Mutating an antibody Fv against a DUF6894 domain-containing protein

The target is a DUF6894 domain-containing protein from Microvirga sp. VF16: MRCYFHLVSGHNVIADDTGIDVANLQTAEAEARKAIQELRREGEEADEIWDDWQLNVADAAGRVLLSLPLKAVL

The starting Fv, with heavy chain (HC) and light chain (LC) each numbered sequentially: VH: EVQLVESGGGLVQPGGSLRLSCAASGFIFGFYAMSWVRQAPGKGPEWVANIKVLDGRKHYVDSVKGRFTISRDNAKNSLYLQMNSLRAEDTAVYYCARLRSRENLFIYWGQGTLVTVSS VL: DIQMTQSPSSLSASVGDRVTVTCRASEFISNKLNWYQQKPGKAPKVLIYAADNLESGVPSRFSGSGSGTDFTLTISSLQPEDFATYYCQQSSNNRITFGQGTKLEIK

Backbone model:
């Protein structure tokens, strides 16, 4: 299945228009957690700036399959 | 794997304009700060511009302020450098780079595109 | 702007030698210094970040040291693939600057 990883806070969206193919939703969640860890490691911003953000895993139709708050992933 | 591919370089007269593009793949482009770094023949690298993720804040080296504009299109996985009022001193290979912001580290670089400003 | 001065400008060495390259900042930059290697026709490649941290995949013969204004890159036993130009880069502020480079040549 093709999954898209969007970073959202209220009406703010940092979109993933490429997506990745994953075998199942558990694999999609693992990829999402990895992406969050990389984003937080590479940013200069204090970790608190991400408190209101979440990563949405969506299908090609834009339906959200999974949502991970960034503050919940360390 | 991370890939950055620059294009749009060429020969241009002083006072002219040129637009560089960088196509990104292998990572979620919108999640990362991006930079342009240039290198004149026989010289060391010179940082040109950054564009940040959250607030889209842009920073420029003084010699290009008011002449160059960095921008990005996250839907197209693309970084741009609009170069106006070009000067002979702008002659360089221009690299697109992904910035690791905590260290201001140019972690991944493209192959570069040559800009020659000559009368 | 923070000026980065590298020494020496060029250096000849043999395979197996211990090589030391220095970088001096014009003002205090704490540990905010990165090192890059560049081979002809290629983009620079990261070696060291934050003065003494080895980037993943970089051989352990490379090491960095220093803080404040004086920094050192060391290659403990020079290999044929290490002949390149080395650059330091300060990251203490948003006005990023590089050193002029040290060219390492085969003797």
């Amino acid at each position: 299945m093709r999954c898209y990883f969007h970073l959202v806070s209220g009406h703010n969206v940092i979109a993933d228009d490429t997506g990745i193919d994953v075998a199942n939703l558990q694999t999609a969640e693992a990829e999402a957690r990895k992406a969050i860890q990389e984003l937080r490691r590479e940013g200069e911003e204090a970790d608190e700036i991400w408190d209101d953000w979440q990563l949405n895993v969506a299908d090609a139709a834009g339906r959200v399959l999974l949502s991970l708050p960034l503050k919940a992933v360390l | 794997e991370v890939q950055l591919v620059e294009s749009g370089g060429g020969l241009v007269q002083p006072g002219g304009s040129l637009r560089l593009s960088c196509a990104a793949s292998g990572f979620i482009f919108g999640f990362y700060a991006m930079s342009w770094v240039r290198q004149a023949p026989g010289k060391g690298p010179e940082w040109v511009a950054n564009i940040k993720v959250l607030d889209g804040r842009k920073h420029y080296v003084d010699s290009v302020k008011g002449r160059f504009t960095i921008s990005r299109d996250n839907a197209k996985n693309s970084l741009y450098l609009q170069m106006n009022s070009l000067r002979a001193e702008d002659t360089a290979v221009y690299y697109c780079a992904r910035l690791r912001s905590r260290e201001n580290l140019f972690i991944y670089w493209g192959q570069g595109t040559l800009v020659t400003v000559s009368s | 702007d923070i000026q980065m001065t590298q020494s020496p400008s060029s250096l000849s060495a043999s395979v197996g030698d211990r090589v030391t390259v220095t970088c001096r900042a014009s003002e205090f930059i704490s540990n905010k210094l990165n090192w890059y290697q560049q081979k002809p026709g290629k983009a620079p490649k990261v070696l060291i970040y934050a003065a003494d941290n080895l980037e993943s995949g970089v051989p352990s013969r490379f090491s960095g040291s220093g803080s404040g204004t004086d920094f050192t890159l060391t290659i403990s036993s020079l290999q044929p693939e290490d002949f390149a130009t080395y650059y330091c880069q300060q990251s203490s502020n948003n006005r990023i600057t590089f050193g002029q480079g040290t060219k390492l040549e085969i003797k």

Every structure and binding outcome here is a computer prediction, not a measurement.

1. We begin in CDR-H2, changing HC leucine 54 to phenylalanine, and predicted binding is unchanged. Leu54 lies against a hydrophobic patch formed by target Ile49, Trp50 and Trp53. The ring keeps these contacts and also reaches target Ile14, so there appears to be room for it, but no clear reward. The starting design remains the parent sequence, our running best.

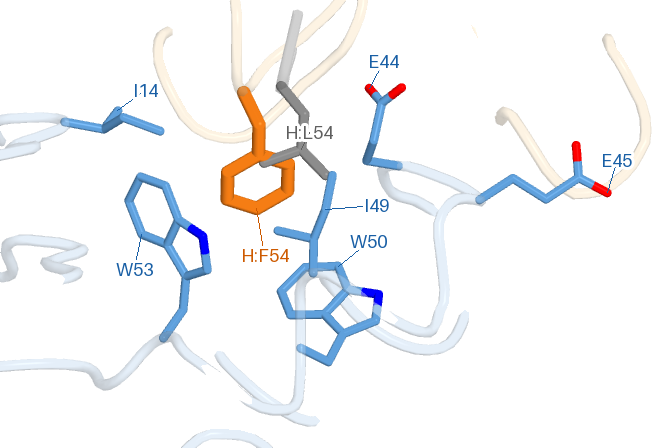
HC leucine 54 to phenylalanine near target Ile14, Ile49, Trp50 and Trp53, with the old side chain gray, the new one orange and target residues blue. Dashes in these pictures mark polar contacts in a single prediction; the text counts only contacts that most of the models share.

2. Next we pair HC phenylalanine 31 to tyrosine, in CDR-H1, with HC leucine 54 to tyrosine. Predicted binding stays about level. Tyr31 keeps phenylalanine's packing on target Leu7 and Leu55, adds target Ile14, and hydrogen bonds to the backbone of target Phe5. Tyr54 holds on to target Ile49 but gives up the tryptophans. A gain and a loss may be cancelling, and neither mutation is kept.

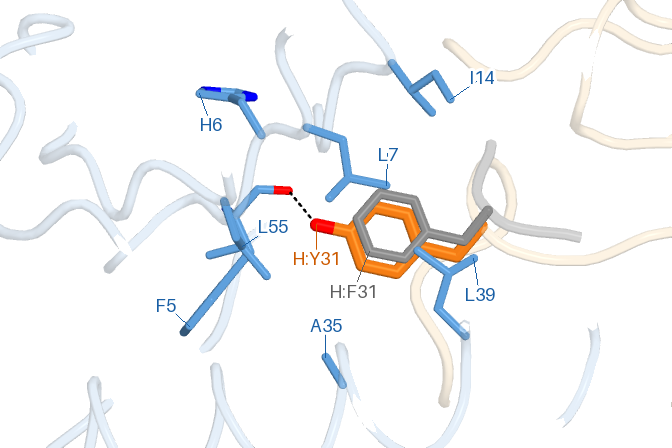
HC phenylalanine 31 to tyrosine among target Phe5, Leu7, Ile14 and Leu55.

3. Changing HC leucine 54 to isoleucine makes no real difference to predicted binding. The side chain still meets target Ile49 and Trp50 but loses target Trp53, while the backbone of HC Val53 gains a hydrogen bond to target Glu44. The patch seems tolerant of a differently branched hydrophobe. The parent sequence stands.

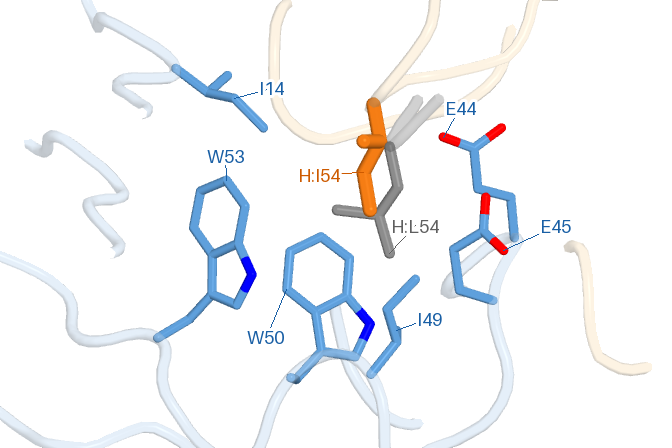
HC leucine 54 to isoleucine beside target Glu44, Ile49, Trp50 and Trp53.

4. Now we combine HC tyrosine 32 to lysine with HC leucine 54 to tryptophan, and predicted binding is improved. In CDR-H1, Tyr32 hydrogen bonds to target Glu38 and rests against target Glu42. Lysine forms salt bridges with both, a natural match for this acidic face of a helix. Trp54 leaves target Trp50 but spreads across target Leu7, Ile14, Glu45, Ile49 and Trp53, and hydrogen bonds to Glu45. HC Arg102 loses its salt bridge to target Asp47. Charge pairing, broader packing or both could explain the gain, and both mutations enter the parent sequence.

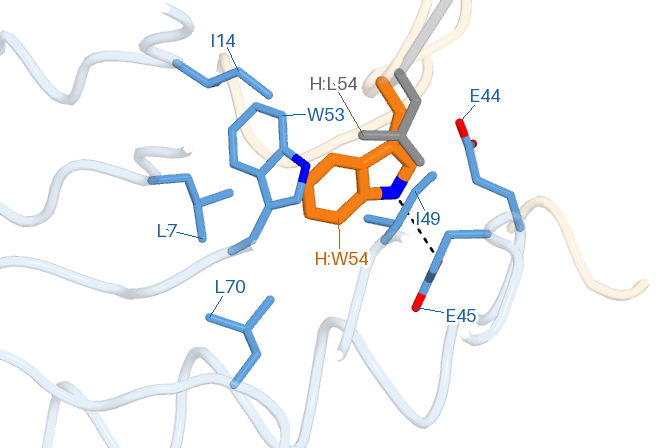
HC leucine 54 to tryptophan among target Leu7, Ile14, Glu45, Ile49 and Trp53.

5. In CDR-H3, mutating HC arginine 100 to lysine is expected to hurt. Arg100 packs against target Glu42, despite sitting near the like charge of target Arg41. With lysine, the complex has no reliable predicted arrangement, so we have no new contacts to compare. Since the charge is preserved, arginine's reach or its flat guanidinium group may be what matters. We keep arginine.

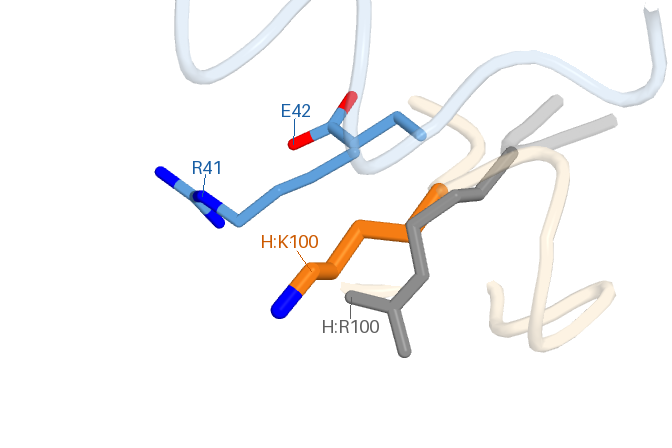
HC arginine 100 to lysine, with target Arg41 and Glu42.

6. Back in CDR-H1, we change HC glycine 30 to alanine, which is expected to help. Glycine only grazes target Ile14, and alanine brushes both Ile14 and Ala15 on that strand. Such light contact explains little, though alanine's more restricted backbone may steady the loop that carries HC Phe31 and Lys32. Ala30 is carried forward.

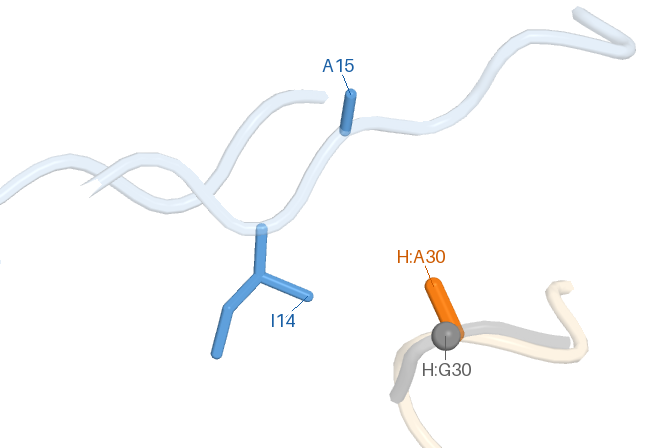
HC glycine 30 to alanine next to target Ile14 and Ala15.

7. With HC serine 101 to proline, in CDR-H3, predicted binding is improved. In the parent sequence, serine makes only glancing contact with target Glu42 and Glu44, whereas proline packs against both. Its ring plausibly offers a nonpolar surface to these glutamates while stiffening the loop. There are apparent costs: HC Arg98 loses its salt bridge to target Glu42, HC Lys32 loses its packing there, and HC Asp55 comes near the like charge of target Glu44. Even so, Pro101 joins the parent sequence.

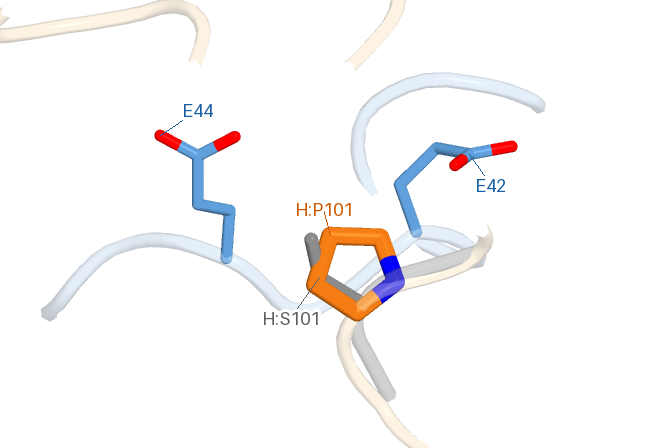
HC serine 101 to proline, with target Glu42 and Glu44.

8. This variant joins HC valine 53 to leucine, in CDR-H2, with LC asparagine 94 to tyrosine, in CDR-L3. Predicted binding is sharply reduced. Val53 hydrogen bonds through its backbone to target Glu44; Leu53 lacks that bond and packs on target Ile14 instead. HC Trp54 loses target Leu39, and HC Asp55 is no longer close to target Glu44. LC position 94 has no lasting target contact either way. We cannot divide the blame, and we drop both mutations.

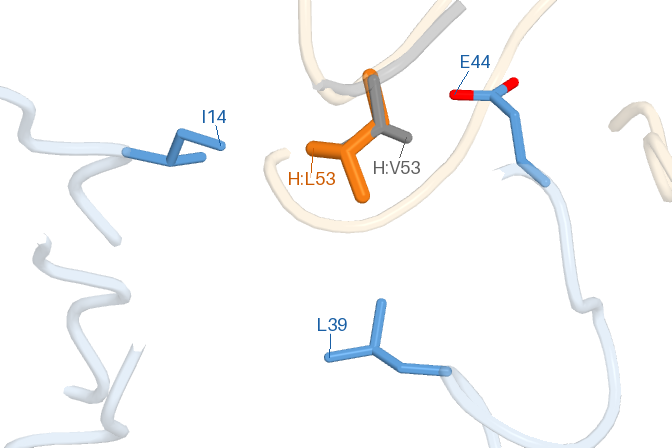
HC valine 53 to leucine near target Ile14, Leu39 and Glu44.

9. Pairing HC valine 53 to leucine with LC arginine 95 to proline is expected to hurt badly. Leu53 again trades the bond to target Glu44 for contact with target Ile14, and HC Asp55 again parts from Glu44. Neither arginine nor proline at LC 95 engages the target steadily, so any effect there is presumably indirect, perhaps through the shape of CDR-L3. The parent sequence is retained.

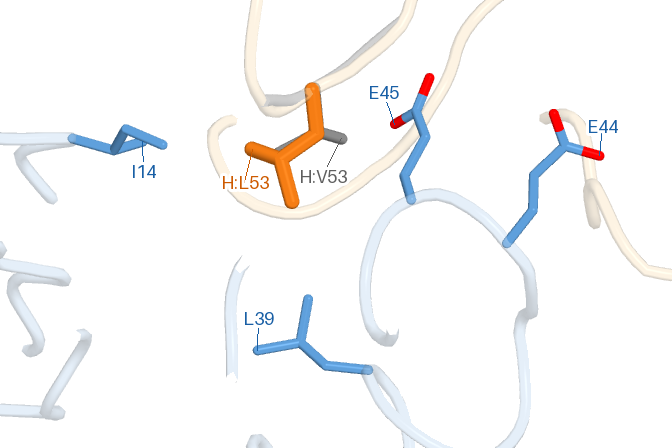
HC valine 53 to leucine, with target Ile14, Leu39, Glu44 and Glu45.

10. When HC valine 53 to leucine comes with LC isoleucine 96 to leucine, predicted binding falls steeply. Leu53 and HC Asp55 behave as before, and HC Trp54 loses both target Leu39 and Leu70. LC 96, in CDR-L3, has no stable target contact before or after. The thinner hydrophobic packing could contribute, but we cannot say which mutation causes it. Neither is adopted.

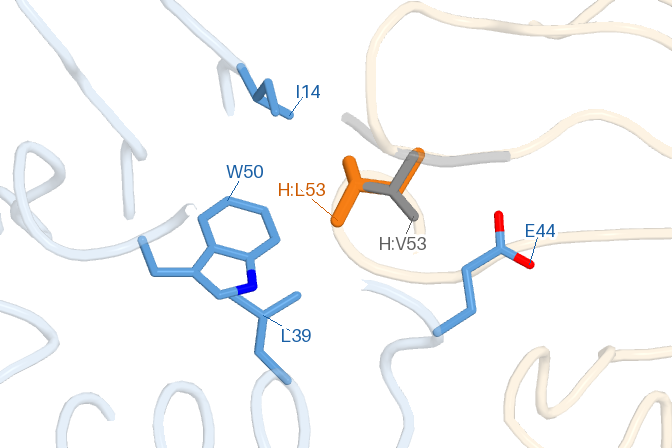
HC valine 53 to leucine, with target Ile14, Leu39, Glu44 and Trp50.

11. We turn to HC phenylalanine 31 to leucine, and predicted binding is greatly reduced. In the parent sequence, Phe31 fills a pocket between target Phe5, Leu7, Ile14 and Leu55 on the strands and target Ala35 and Leu39 on a helix. Leucine reaches only Leu7. HC Lys32 also loses its salt bridge to target Glu42, and HC Lys52 and Val53 lose their hold on target Glu44. New packing, of HC Val53 on target Leu39 and HC Arg102 on target Arg41, does not compensate. Given that tyrosine is tolerated in variant 2, the pocket seems to need an aromatic ring. Phe31 stays.

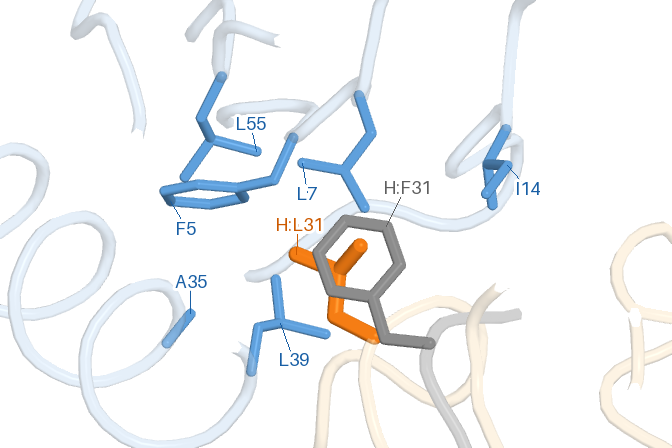
HC phenylalanine 31 to leucine among target Phe5, Leu7, Ile14, Ala35, Leu39 and Leu55.

12. Here HC valine 53 to leucine accompanies LC serine 92 to tyrosine, and predicted binding drops a long way. Leu53 loses the backbone bond to target Glu44 and merely skims target Ile14, Leu39 and Trp50. HC Trp54 lets go of target Leu39 and Glu44, while HC Lys52 swaps packing on Glu44 for a salt bridge. LC 92, in CDR-L3, forms no persistent target contact as either residue. The new ion pair does not rescue the variant, and we set it aside.

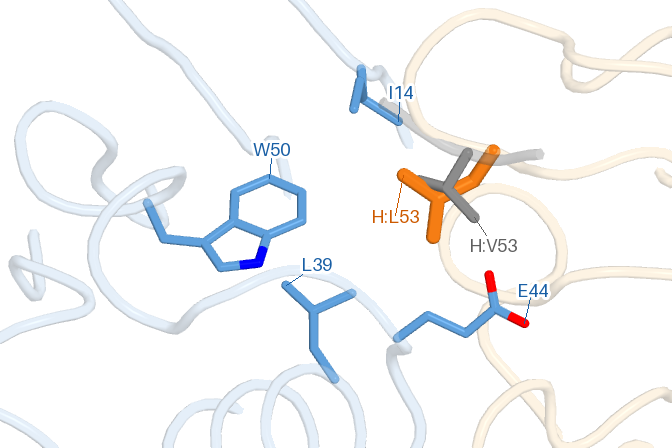
HC valine 53 to leucine beside target Ile14, Leu39, Glu44 and Trp50.

13. Mutating LC asparagine 93 to serine leaves predicted binding unchanged. Neither of these small polar residues in CDR-L3 holds a contact with the target, which fits a neutral result. HC Trp54 picks up a hydrogen bond to target Glu45, without evident benefit. The parent sequence stays as it is.

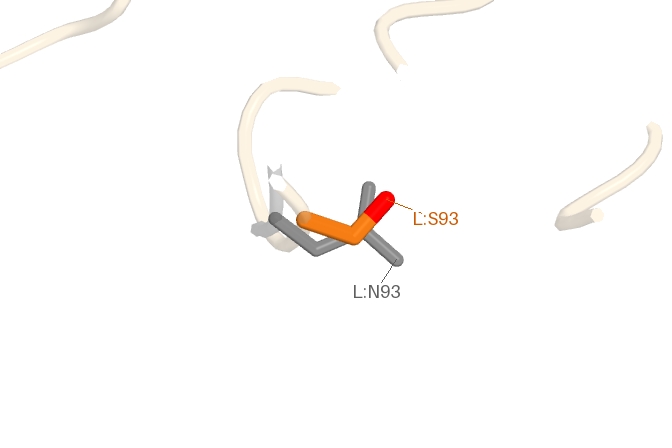
LC asparagine 93 to serine, with no target residue near enough to draw.

14. For HC arginine 57 to lysine, in CDR-H2, predicted binding is essentially the same. Neither side chain settles against the target. The same exchange is expected to hurt at HC 100, so how conservative a mutation is seems to depend on what the residue touches. We retain Arg57.

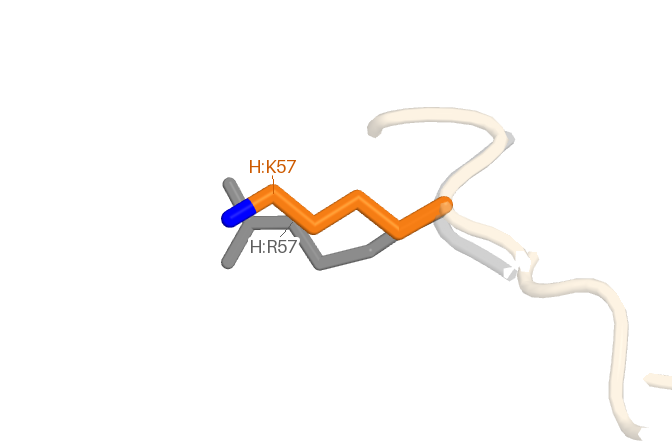
HC arginine 57 to lysine, with no target residue close enough to show.

15. Now HC alanine 33 to serine, in CDR-H1, is combined with HC valine 53 to leucine, and predicted binding is unchanged. Ser33 loses alanine's faint contact with target Glu44. Leu53 once more exchanges the Glu44 bond for packing on target Ile14, HC Asp55 parts from Glu44, and HC Arg98 regains its salt bridge to target Glu42. So losing that backbone bond is not always costly. Ser33 may offset a penalty from Leu53, or the LC mutations may contribute to the earlier drops; without Leu53 alone, we cannot tell. Neither mutation is kept.

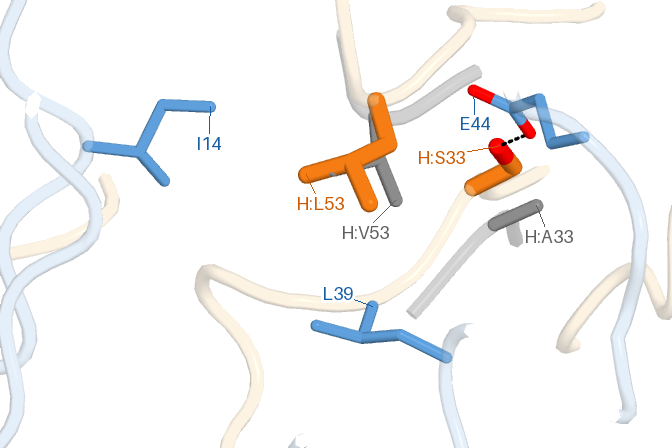
HC valine 53 to leucine and HC alanine 33 to serine, with target Ile14, Leu39 and Glu44.

16. Changing HC leucine 99 to tryptophan, in CDR-H3, has no clear effect on predicted binding. Leucine just brushes target Glu42, tryptophan finds no consistent partner, and HC Pro101 loses its packing on Glu42. Extra bulk seems to offer little without a target surface to cover. Leu99 remains.

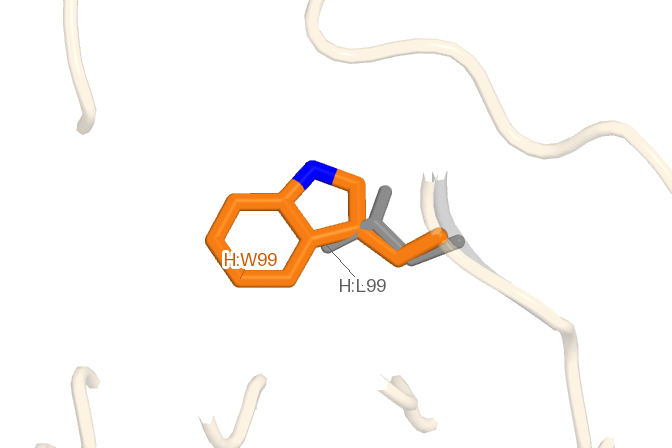
HC leucine 99 to tryptophan, with no target residue within drawing range.

17. Mutating HC arginine 100 to glycine is expected to hurt severely. It removes the side chain that lies against target Glu42 and near target Arg41, and, as with lysine, no trustworthy placement of the Fv emerges. Any relief of charge repulsion appears outweighed, perhaps by lost packing and a more flexible CDR-H3. We keep Arg100.

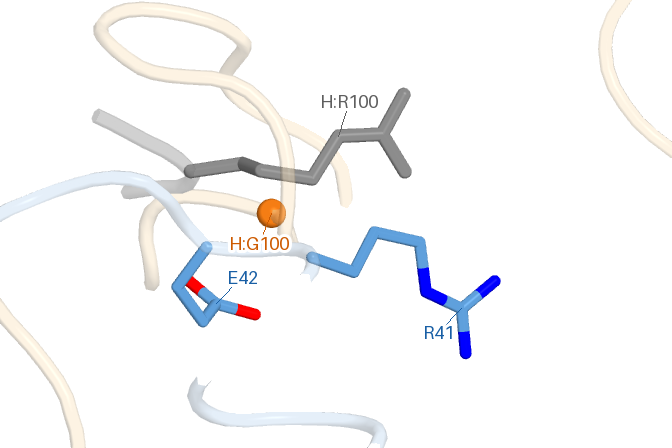
HC arginine 100 to glycine, overlaid on the parent's pose, with target Arg41 and Glu42.

The best design overall is variant 7, which carries HC Ala30, Lys32, Trp54 and Pro101 with the original LC. Its interface is confidently modelled, and its predicted binding is much improved over the start.

Its sequence is: VH: EVQLVESGGGLVQPGGSLRLSCAASGFIFAFKAMSWVRQAPGKGPEWVANIKVWDGRKHYVDSVKGRFTISRDNAKNSLYLQMNSLRAEDTAVYYCARLRPRENLFIYWGQGTLVTVSS VL: DIQMTQSPSSLSASVGDRVTVTCRASEFISNKLNWYQQKPGKAPKVLIYAADNLESGVPSRFSGSGSGTDFTLTISSLQPEDFATYYCQQSSNNRITFGQGTKLEIK

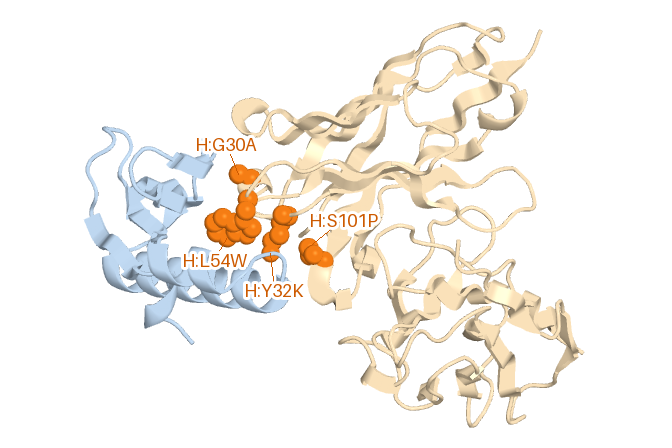
The whole final complex, with the target pale blue, the Fv pale orange and the side chains that differ from the start as orange spheres.

So what does this target want? The predictions favor an HC interface that covers its hydrophobic surface and complements the neighboring glutamates. HC 31 calls for an aromatic ring in the pocket around target Phe5, Leu7, Leu39 and Leu55. HC 54 accepts several hydrophobic side chains, and the best design pairs a broadly packed tryptophan there with a lysine at HC 32 that bridges target Glu38 and Glu42; their benefit is seen only together. Alanine at HC 30 and proline at HC 101 are each favored, possibly for steadying their loops, as is arginine at HC 100, against target Glu42.

Around this core, HC Ile28 packs on target Phe5 and Asp16, framework HC Asn77 hydrogen bonds to target Thr18, and HC Arg102 bonds to the target backbone from Arg40 to Glu42, though none is tested by mutation. HC Lys52 and Val53 meet target Glu44, and valine is the safer choice at 53.

The predictions argue against leucine at HC 31, lysine or glycine at HC 100, and HC Leu53 combined with the CDR-L3 mutations seen here. Single mutations at positions with little or no target contact, such as HC 57, HC 99 and LC 93, bring no predicted gain.